# Shaping a minibinder against a poppy exonuclease protein

The target is a 3'-5' exonuclease domain-containing protein from Papaver, possibly represented here by just one domain.

Target sequence: MTTTGVSIRDVPNYYPDTQEVYSVNFNGEQIRTVVTKNTSTVDHWIRSIYNDDIDFVDPLIVGFDVEWRPNFGGYDNRVATLQLCVGRRCLIFQIMYADKIPTSLRSFLENESLRFVGVGIGSDAYKLGGSYNTCVLKAVDLKDLAAEKYGRKELKNLGLMKLAQVVLGCGEIEKPEHITLSNWSQYHLTREQIQYACVDAYVSFKIGKQLLDLFGPYPGSMLG

Its binding site is formed by helices and neighboring loops, with hydrophobic side chains, charged residues and exposed backbone.

Starting binder, 91 residues: MTDEELKEELRSLTLTEGERRKLWKKYGLNTPEQQEEFNRLVDEQAEKDIPDMVKRLQATKDPEVRDLIKLHFVVIVQNSADLAIKKIRNQ

Predicted complex (target, then binder):
């Protein structure tokens, strides 16, 4: 099945030795996507989030996701990639190839002013912690948040893309099984892997932002 | 269902007259001018939101997802009412 409104293209990249840069199109929205193994690139990405986002939201919502090589044959593979998305800026960090986990990244994940959002994020953050001794301090599971805010427990059973249909109005977007089961540990990620990794993190960001906008700043207590 | 039939269904999910009267009393919208302004703001916003809701409903055949989209619209309507009250009370 072809996913309508999702594509990926090259964009100018002034540091090709340490990163790849793409524009991922999701329903006409362009997400600048940096793919890297390099700790200094991660430092720079994080600094740019803090520099650009001073006056927009409180708390800052960060889309969060991880990938790993499927455990065929009984291996328990560590997290291969970490995805972070704020607004239309996405980082895909091939963390398993990094020479160290940057202090800026540890501080970012532990920052009390941020909320990391995703479906099943507790399990993802736990695996990331087991792989690299990190801590995601403020993780918010989107299906639990939605179930609470809408008052409907069946929302706890929705995957990311069905939740996106409800909250964002996105058409049916299905991640192909061959991508889910692909080798996320490979040194060069495919464009298809990059595209879906970005979309998952971006959609998580958008759902979290939308839920807080609808319910956060104005009390539902005025209506009920 | 046709788009027009869906629009009418969504209009039936907006605030009833009784619900509006309860909100007016609760939040001190006591003059006809305030009540008319509340109705105008809520109804105008609902009409702006309905085309997108119709598009969402037409994009899926899953009855459970369609029910949740309608619930989402009810939430949007409630939020519009909250914003209208805030606006009127600030004037």
């Amino acid at each position: 099945m072809t996913t309508t409104g999702v594509s990926i293209r090259d964009v100018p990249n002034y540091y090709p030795d340490t990163q790849e840069v793409y524009s991922v199109n999701f329903n006409g929205e362009q997400i600048r996507t940096v793919v890297t193994k390099n700790t200094s690139t991660v430092d720079h990405w994080i600094r740019s989030i803090y520099n650009d986002d001073i006056d927009f939201v409180d708390p800052l919502i960060v889309g969060f996701d991880v990938e790993w090589r499927p455990n065929f044959g009984g291996y328990d593979n560590r997290v291969a990639t970490l995805q972070l998305c704020v607004g239309r800026r996405c980082l895909i960090f091939q963390i398993m190839y990094a020479d160290k986990i940057p202090t800026s990244l540890r501080s970012f994940l532990e920052n009390e002013s941020l909320r990391f959002v995703g479906v099943g994020i507790g399990s993802d953050a736990y695996k990331l912690g087991g792989s690299y001794n990190t801590c995601v301090l403020k993780a918010v599971d989107l299906k639990d948040l939605a179930a609470e805010k809408y008052g409907r427990k069946e929302l706890k059973n929705l995957g990311l893309m069905k939740l996106a249909q409800v909250v964002l109005g996105c058409g049916e977007i299905e991640k192909p099984e061959h991508i889910t089961l692909s080798n996320w540990s490979q040194y060069h990620l495919t464009r298809e892997q990059i595209q879906y990794a970005c979309v998952d993190a971006y959609v998580s960001f958008k759902i979290g932002k939308q839920l807080l906008d609808l319910f956060g700043p104005y009390p539902g207590s005025m209506l009920g | 269902m046709t788009d027009e039939e869906l629009k009418e269904e969504l209009r039936s999910l907006t605030l009833t007259e009784g619900e509006r009267r309860k909100l007016w009393k609760k939040y001190g919208l006591n003059t006809p001018e305030q009540q008319e302004e509340f109705n105008r703001l809520v109804d105008e916003q609902a009409e702006k939101d309905i085309p997108d809701m119709v598009k969402r409903l037409q994009a899926t055949k899953d009855p459970e997802v369609r029910d949740l989209i309608k619930l989402h619209f009810v939430v949007i309507v409630q939020n519009s009412a909250d914003l209208a009250i805030k606006k009127i009370r600030n004037q």

The binder's fourth helix supplies most of the starting interface. Its Leu68, Leu71, His72 and Val75 cover a patch that includes target Tyr150, Arg152, Leu155, Val166, Leu214 and Phe215. Binder Arg56, on the third helix, hydrogen-bonds to the target's backbone, while binder Asp62, in a loop, forms a salt bridge with target Lys162.

All complexes here are computer models, and the outcomes are predicted from them rather than measured. Each trial alters the incumbent, the best design so far, and is compared with it.

## Trial 1

What does H72D+V75I+N79R do to the starting design?

It is predicted to be severely damaging, and the incumbent stays. All three substitutions lie on the fourth helix. In the incumbent, binder His72 hydrogen-bonds to target Tyr150, binder Val75 rests against target Tyr150, Leu214 and Phe215, and binder Asn79 grazes target Leu214. The variant cannot be placed reliably on the target. Burying a charged aspartate may be costly, but its effect is not isolated.

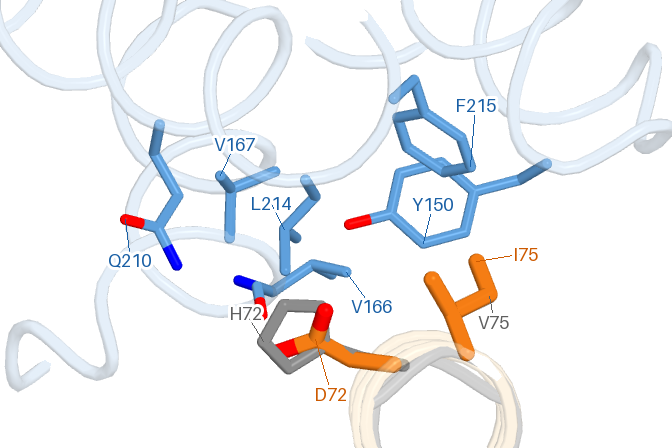
V75I+H72D is overlaid on the incumbent's pose, with old side chains gray, new ones orange and target residues, including Tyr150, Leu214 and Phe215, blue. Only one of the repeated predictions is pictured each time, with dashes for its possible hydrogen bonds; the text goes by what most predictions agree on, which may be fewer bonds.

## Trial 2

How does R56V+L68M+H72F fare?

The combination is predicted to be highly damaging and is dropped. No dependable bound arrangement emerges. Valine cannot reproduce binder Arg56's hydrogen bonds to the backbone of target Val166 and Val167, nor phenylalanine binder His72's bond to target Tyr150. Methionine also reshapes the side chain meeting target Arg152, Leu155 and Val166. Any of these could contribute.

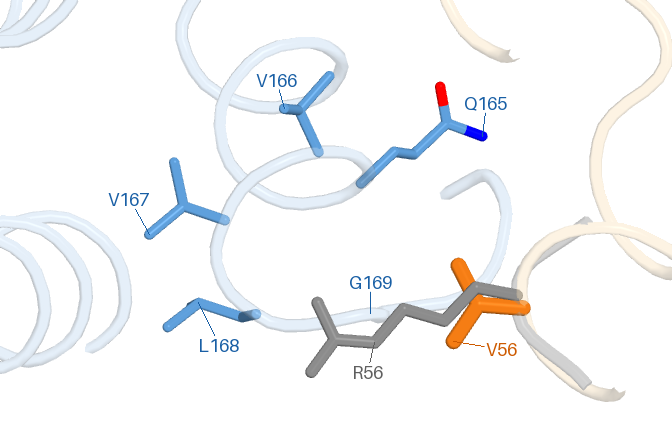
R56V is overlaid on the incumbent's pose beside target Val166, Val167, Leu168 and Gly169.

## Trial 3

What follows from R56K+H72S+V75M?

This set is predicted to be very damaging, leaving the incumbent in place. The model finds no convincing complex. Serine may be too short to reach target Tyr150 as binder His72 does, while methionine replaces compact binder Val75 with a longer chain, and lysine alters the group bonding to the target's backbone.

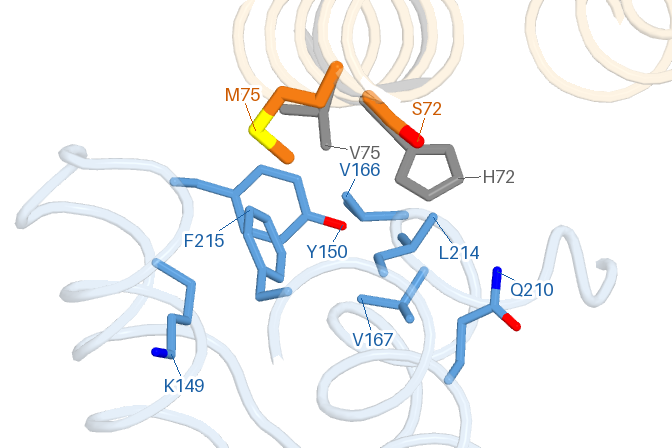
V75M+H72S is superimposed on the incumbent's pose near target Tyr150, Leu214 and Phe215.

## Trial 4

What happens with R56K alone?

It is predicted to be severely damaging and is not kept. Binder Arg56 bonds to the backbone of target Val166 and Val167 and lies against target Leu168 and Gly169; with lysine, the binder has no reliable placement. Positive charge is evidently insufficient. Arginine's broad, flat end probably offers packing and hydrogen bonding that lysine cannot match.

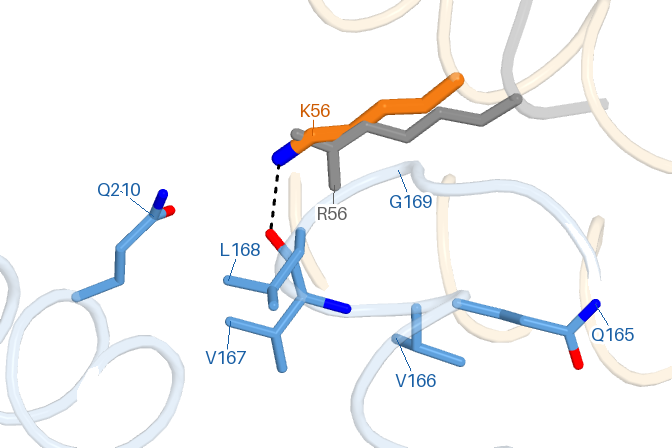
R56K is shown beside target Val166, Val167, Leu168 and Gly169.

## Trial 5

How does the design respond to K26Q+L68V+L71D+D82T?

The change is predicted to be highly damaging, so the starting design remains. Binder Lys26 and Asp82 have no consistent target contact, but binder Leu68 and Leu71 together cover target Tyr150, Arg152, Leu155 and Val166. Shortening one leucine and making the other acidic plausibly spoils this packing, although there is no trustworthy complex to inspect.

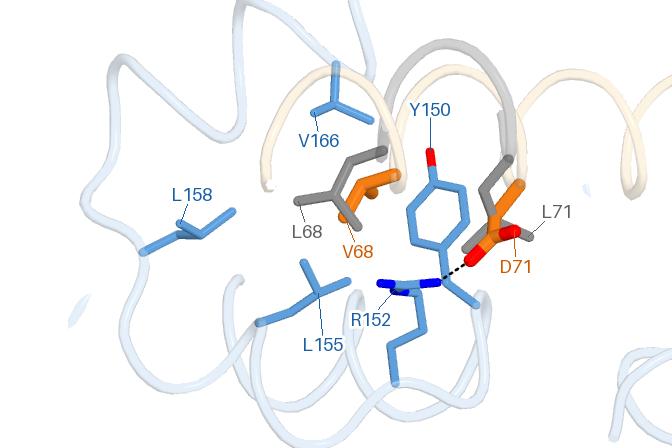
L68V+L71D appears with target Tyr150, Arg152, Leu155 and Val166.

## Trial 6

What is the effect of N79R alone?

It is predicted to be advantageous and gives a new incumbent. Where binder Asn79 only grazes target Leu214, the longer arginine also brushes target Asp213, Gly216, Pro217 and Tyr218. Elsewhere, binder His72 gains contact with target Val167, and binder Lys86 with target Pro219. Greater reach and a positive charge near an aspartate may explain the gain, which suggests that the other substitutions drive the loss in trial 1.

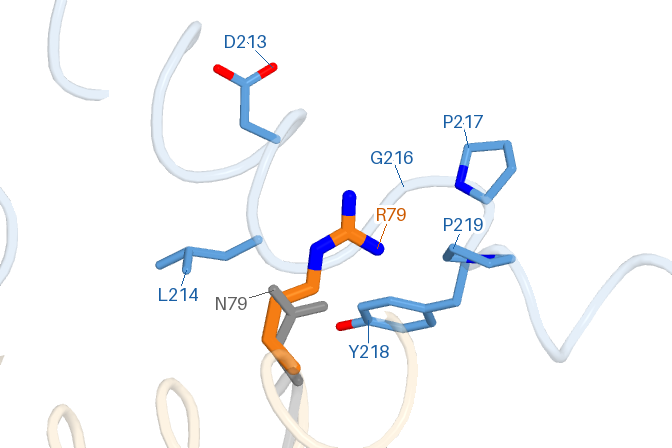
N79R is shown with target Asp213, Leu214, Gly216, Pro217 and Tyr218.

## Trial 7

Where does V75K leave the design?

It is predicted to be damaging, and the incumbent keeps valine. Lysine still lies against target Tyr150 and Phe215, and binder Arg79 gains a hydrogen bond to the backbone of target Gly216. However, binder Glu64, Leu68 and His72 lose their packing against target Glu154, Arg152 and Val167, respectively. In this background, accommodating lysine may shift the fourth helix.

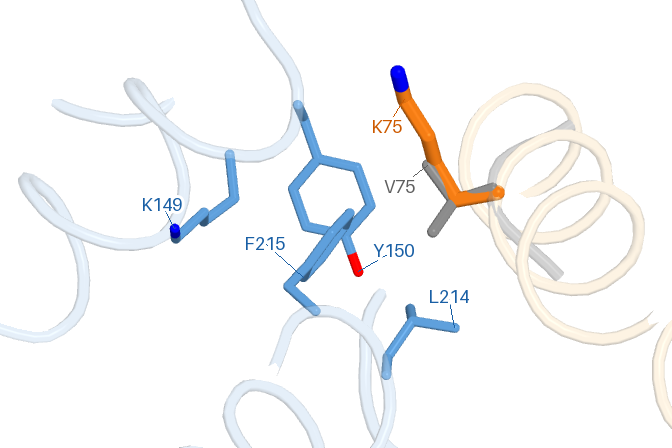
V75K appears beside target Lys149, Tyr150, Leu214 and Phe215.

## Trial 8

What comes of Y27N+R56V+L83V?

The trio is predicted to be very damaging and is discarded. The variant finds no credible position on the target. Binder Tyr27 and Leu83 lack regular target contacts, so suspicion falls on position 56, where valine is probably too small to cover target Val166 through Gly169. Effects on the binder's own fold remain possible.

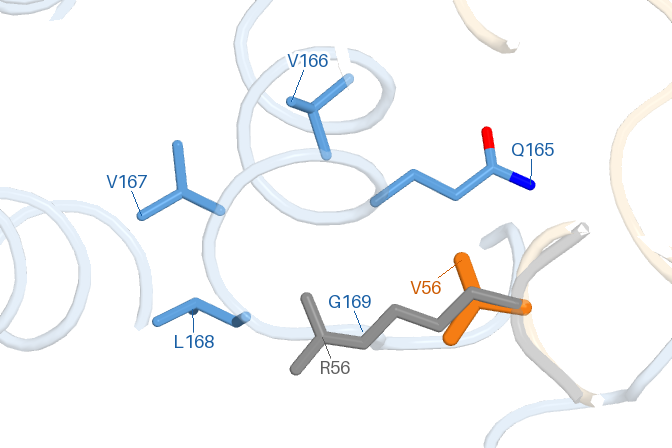
R56V is laid onto the incumbent's pose alongside target Gln165 through Gly169.

## Trial 9

How does R79F compare with the incumbent?

It is predicted to be severely damaging, so arginine stays. Phenylalanine settles against target Leu214 but gives up arginine's light contacts with target Asp213 and Gly216 through Tyr218. Binder Leu68 also loses target Arg152, and binder Glu64 parts from target Glu154. Neither the hydrophobic contact nor the separation of like charges appears to compensate for removing a long, polar side chain.

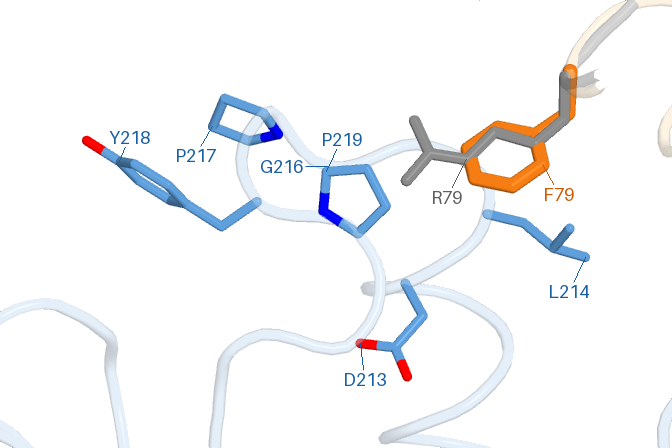
R79F is drawn with target Asp213, Leu214 and Gly216 through Pro219.

## Trial 10

What does W24F+R56W+V75K+I76M do?

It is predicted to be advantageous, and all four substitutions carry forward. Binder Trp56 gives up arginine's hydrogen bond to target Val166 but lies against target Val167 as well as Leu168 and Gly169. Its broad, flat ring plausibly suits this stretch.

Binder Lys75 retains valine's contacts with target Tyr150 and Phe215, binder Met76 grazes target Leu214 as isoleucine does, and position 24 still has no steady contact. Binder Asp82 and Lys86 lose their contacts with target Tyr218 and Pro219. No substitution can be credited alone: V75K, unfavorable by itself, may be outweighed here or behave differently in this company.

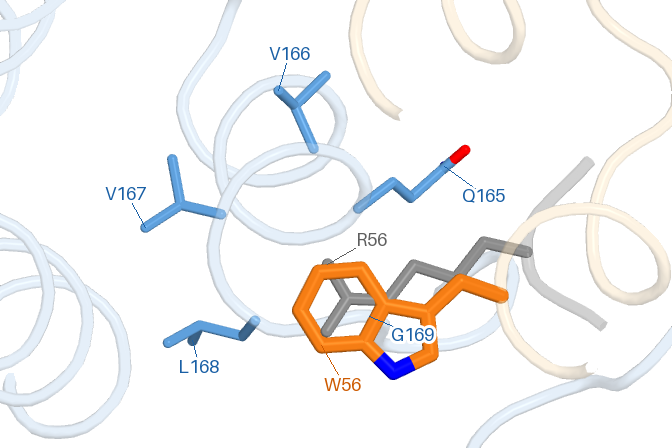
R56W is shown alongside target Val166, Val167, Leu168 and Gly169.

## Trial 11

What happens with V65R?

This substitution is predicted to be highly damaging and is left behind. Binder Val65, early in the fourth helix, sits lightly against target Lys162, Gln165 and Val166. The variant has no reliable bound arrangement. Arginine may crowd this spot or repel target Lys162, the salt-bridge partner of binder Asp62.

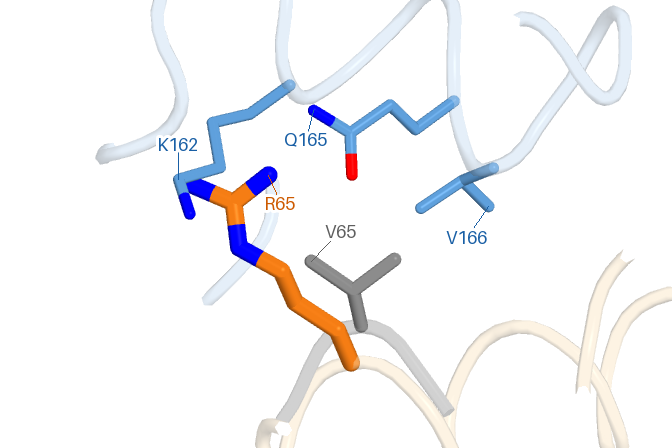
V65R is overlaid on the incumbent's pose near target Lys162, Gln165 and Val166.

## Trial 12

How does E44K+W56R+K75I+R79L fare?

It is predicted to be very damaging, and the incumbent holds. Binder Arg56 regains hydrogen bonds to the target's backbone but lacks tryptophan's packing against target Val167 and Leu168. Binder Leu79 still meets target Leu214, without the bond that arginine now makes to the backbone of target Asp213. Binder His72 also loses target Val167. These losses seem likelier causes than positions 44 and 75, whose target contacts are unchanged.

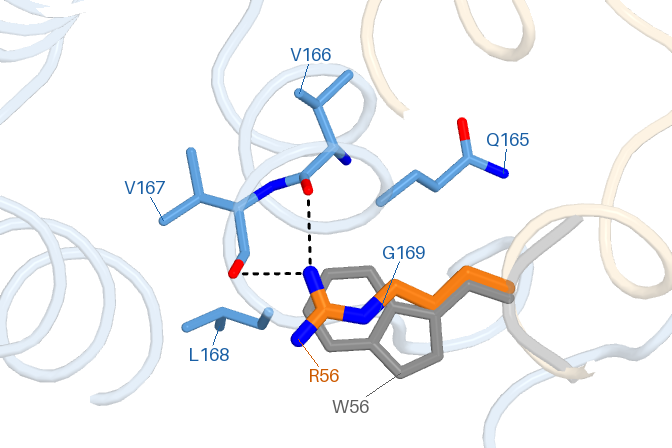
W56R appears with target Gln165 through Gly169.

## Trial 13

What is the result of R79M?

It is predicted to be severely damaging and is not adopted. Methionine loses the hydrogen bond to target Asp213 and only skims target Leu214. Binder Val65 gains packing against target Lys162, while binder His72 loses target Val167. Length and flexibility seem insufficient at position 79 without arginine's charged, hydrogen-bonding end.

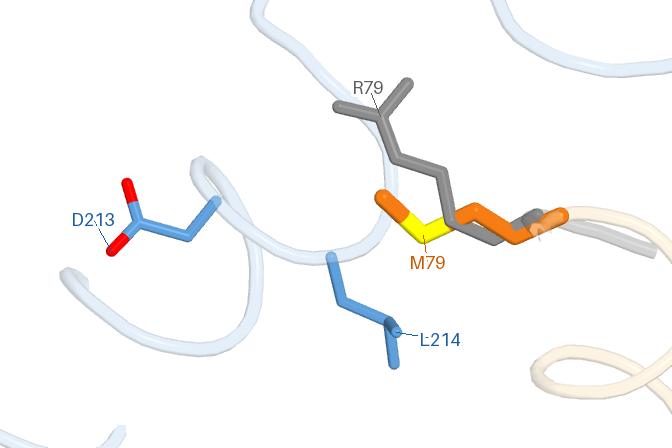
R79M is shown beside target Asp213 and Leu214.

## Trial 14

What follows from I69Y+H72V+K75W+R79K?

These fourth-helix substitutions are predicted to be highly damaging together, and none is kept. No convincing complex forms in the model. Valine cannot make binder His72's hydrogen bond to target Tyr150, and lysine may not reproduce binder Arg79's bond to target Asp213. Large rings could also crowd target Gln165 and Val166 at position 69, or target Tyr150 and Phe215 at position 75.

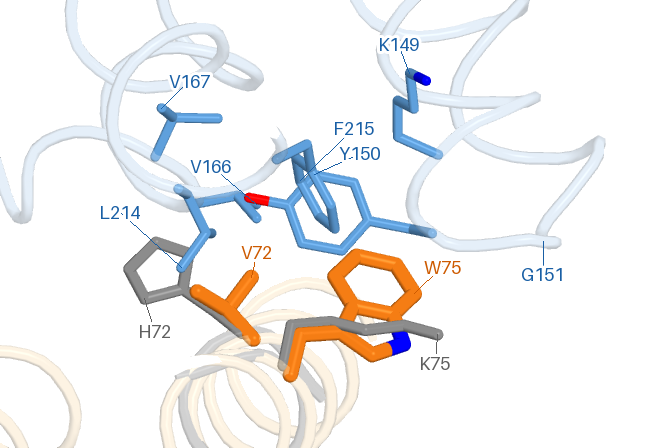
K75W+H72V is superimposed on the incumbent's pose near target Tyr150, Val167 and Phe215.

## Trial 15

How does the design respond to W56R+A59K+H72S?

The combination is predicted to be very damaging, so the incumbent continues. It removes both binder Trp56 and His72, which share contact with target Val167, along with the histidine's bond to target Tyr150. Binder Ala59, on the third helix, only brushes target Thr2 and Gly171. With three substitutions and no dependable placement, lysine's own effect is unclear.

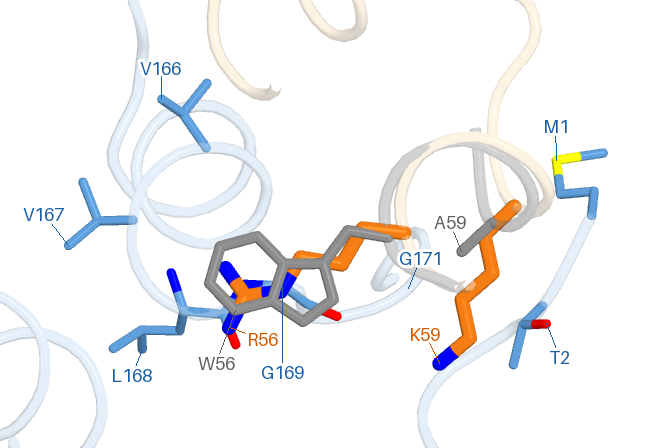
W56R+A59K is laid onto the incumbent's pose beside target Thr2, Val167, Leu168, Gly169 and Gly171.

## Trial 16

What comes of A59I+L68R+M76A+R79F?

This variant is predicted to be severely damaging and is set aside. Its position on the target is uncertain. R79F, already costly alone, removes the side chain bonding to target Asp213, while L68R puts a positive charge where leucine meets target Arg152, Leu155 and Val166. Binder Ala59 and Met76 make only glancing contacts, so replacing them may matter less.

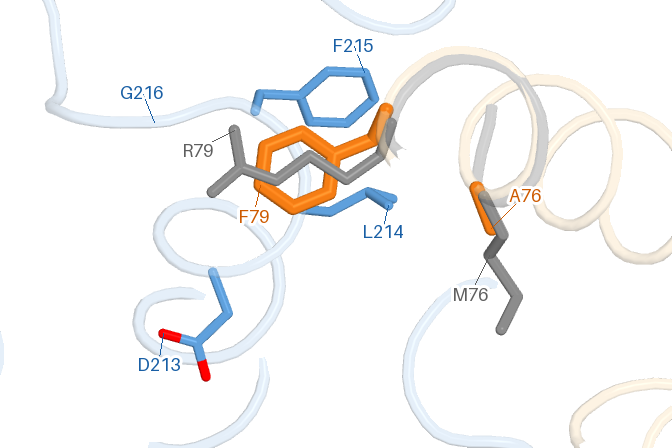
R79F+M76A is overlaid on the incumbent's pose near target Asp213, Leu214 and Phe215.

## Trial 17

What does L13K+N30L+A59K do?

It is predicted to be advantageous and becomes the incumbent. Where alanine only brushes target Thr2 and Gly171, binder Lys59 nestles against both, makes a backbone-to-backbone hydrogen bond with target Thr2 and bonds to the backbone of target Gly169. Binder positions 13, in the first helix, and 30, in a loop, have no consistent target contact before or after. The new contacts offer a plausible explanation, but A59K is never tested alone.

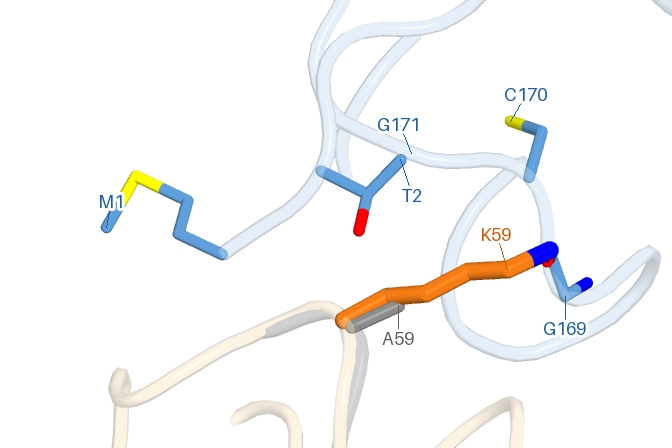
A59K is shown with target Met1, Thr2, Gly169, Cys170 and Gly171.

## The resulting design

The best design overall comes from trial 17 and carries L13K+W24F+N30L+R56W+A59K+V75K+I76M+N79R. Together these are predicted to be strongly advantageous over the start, and the interface is modeled with confidence.

Final sequence: MTDEELKEELRSKTLTEGERRKLFKKYGLLTPEQQEEFNRLVDEQAEKDIPDMVKWLQKTKDPEVRDLIKLHFVKMVQRSADLAIKKIRNQ

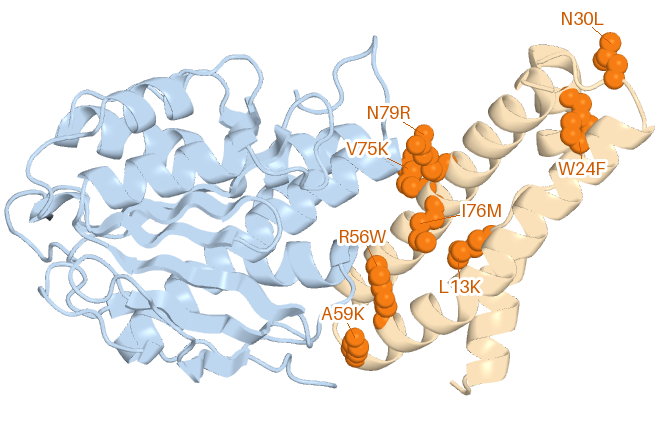
The whole final complex shows the target in pale blue and the binder in pale orange, with side chains that differ from the start as orange spheres.

## What this target wants from a binder

The predictions favor a central patch of binder Leu68, Leu71 and His72. The leucines cover target Tyr150, Arg152, Leu155 and Val166, while the histidine hydrogen-bonds to target Tyr150 and touches target Val167. Every variant altering this patch fares much worse, though always with other substitutions present. Nearby, binder Lys75 meets target Tyr150, Leu214 and Phe215, presumably through its hydrocarbon stem, but is not shown to be better than valine.

Around that center, the models favor a broad, flat side chain at binder position 56, with tryptophan against target Val167 through Gly169 in the best design. They also favor long hydrogen-bond donors near exposed backbone: binder Arg79 at target Asp213, supported by single substitutions, and more tentatively binder Lys59 at target Gly169. Binder Asp62 and Asp67 add salt bridges to target Lys162 and Arg152.

The predictions argue against lysine, and probably valine, at binder position 56, arginine in place of the small valine at 65, and hydrophobic replacements at 79. Less directly, they discourage putting charges into the central patch at 68, 71 and 72.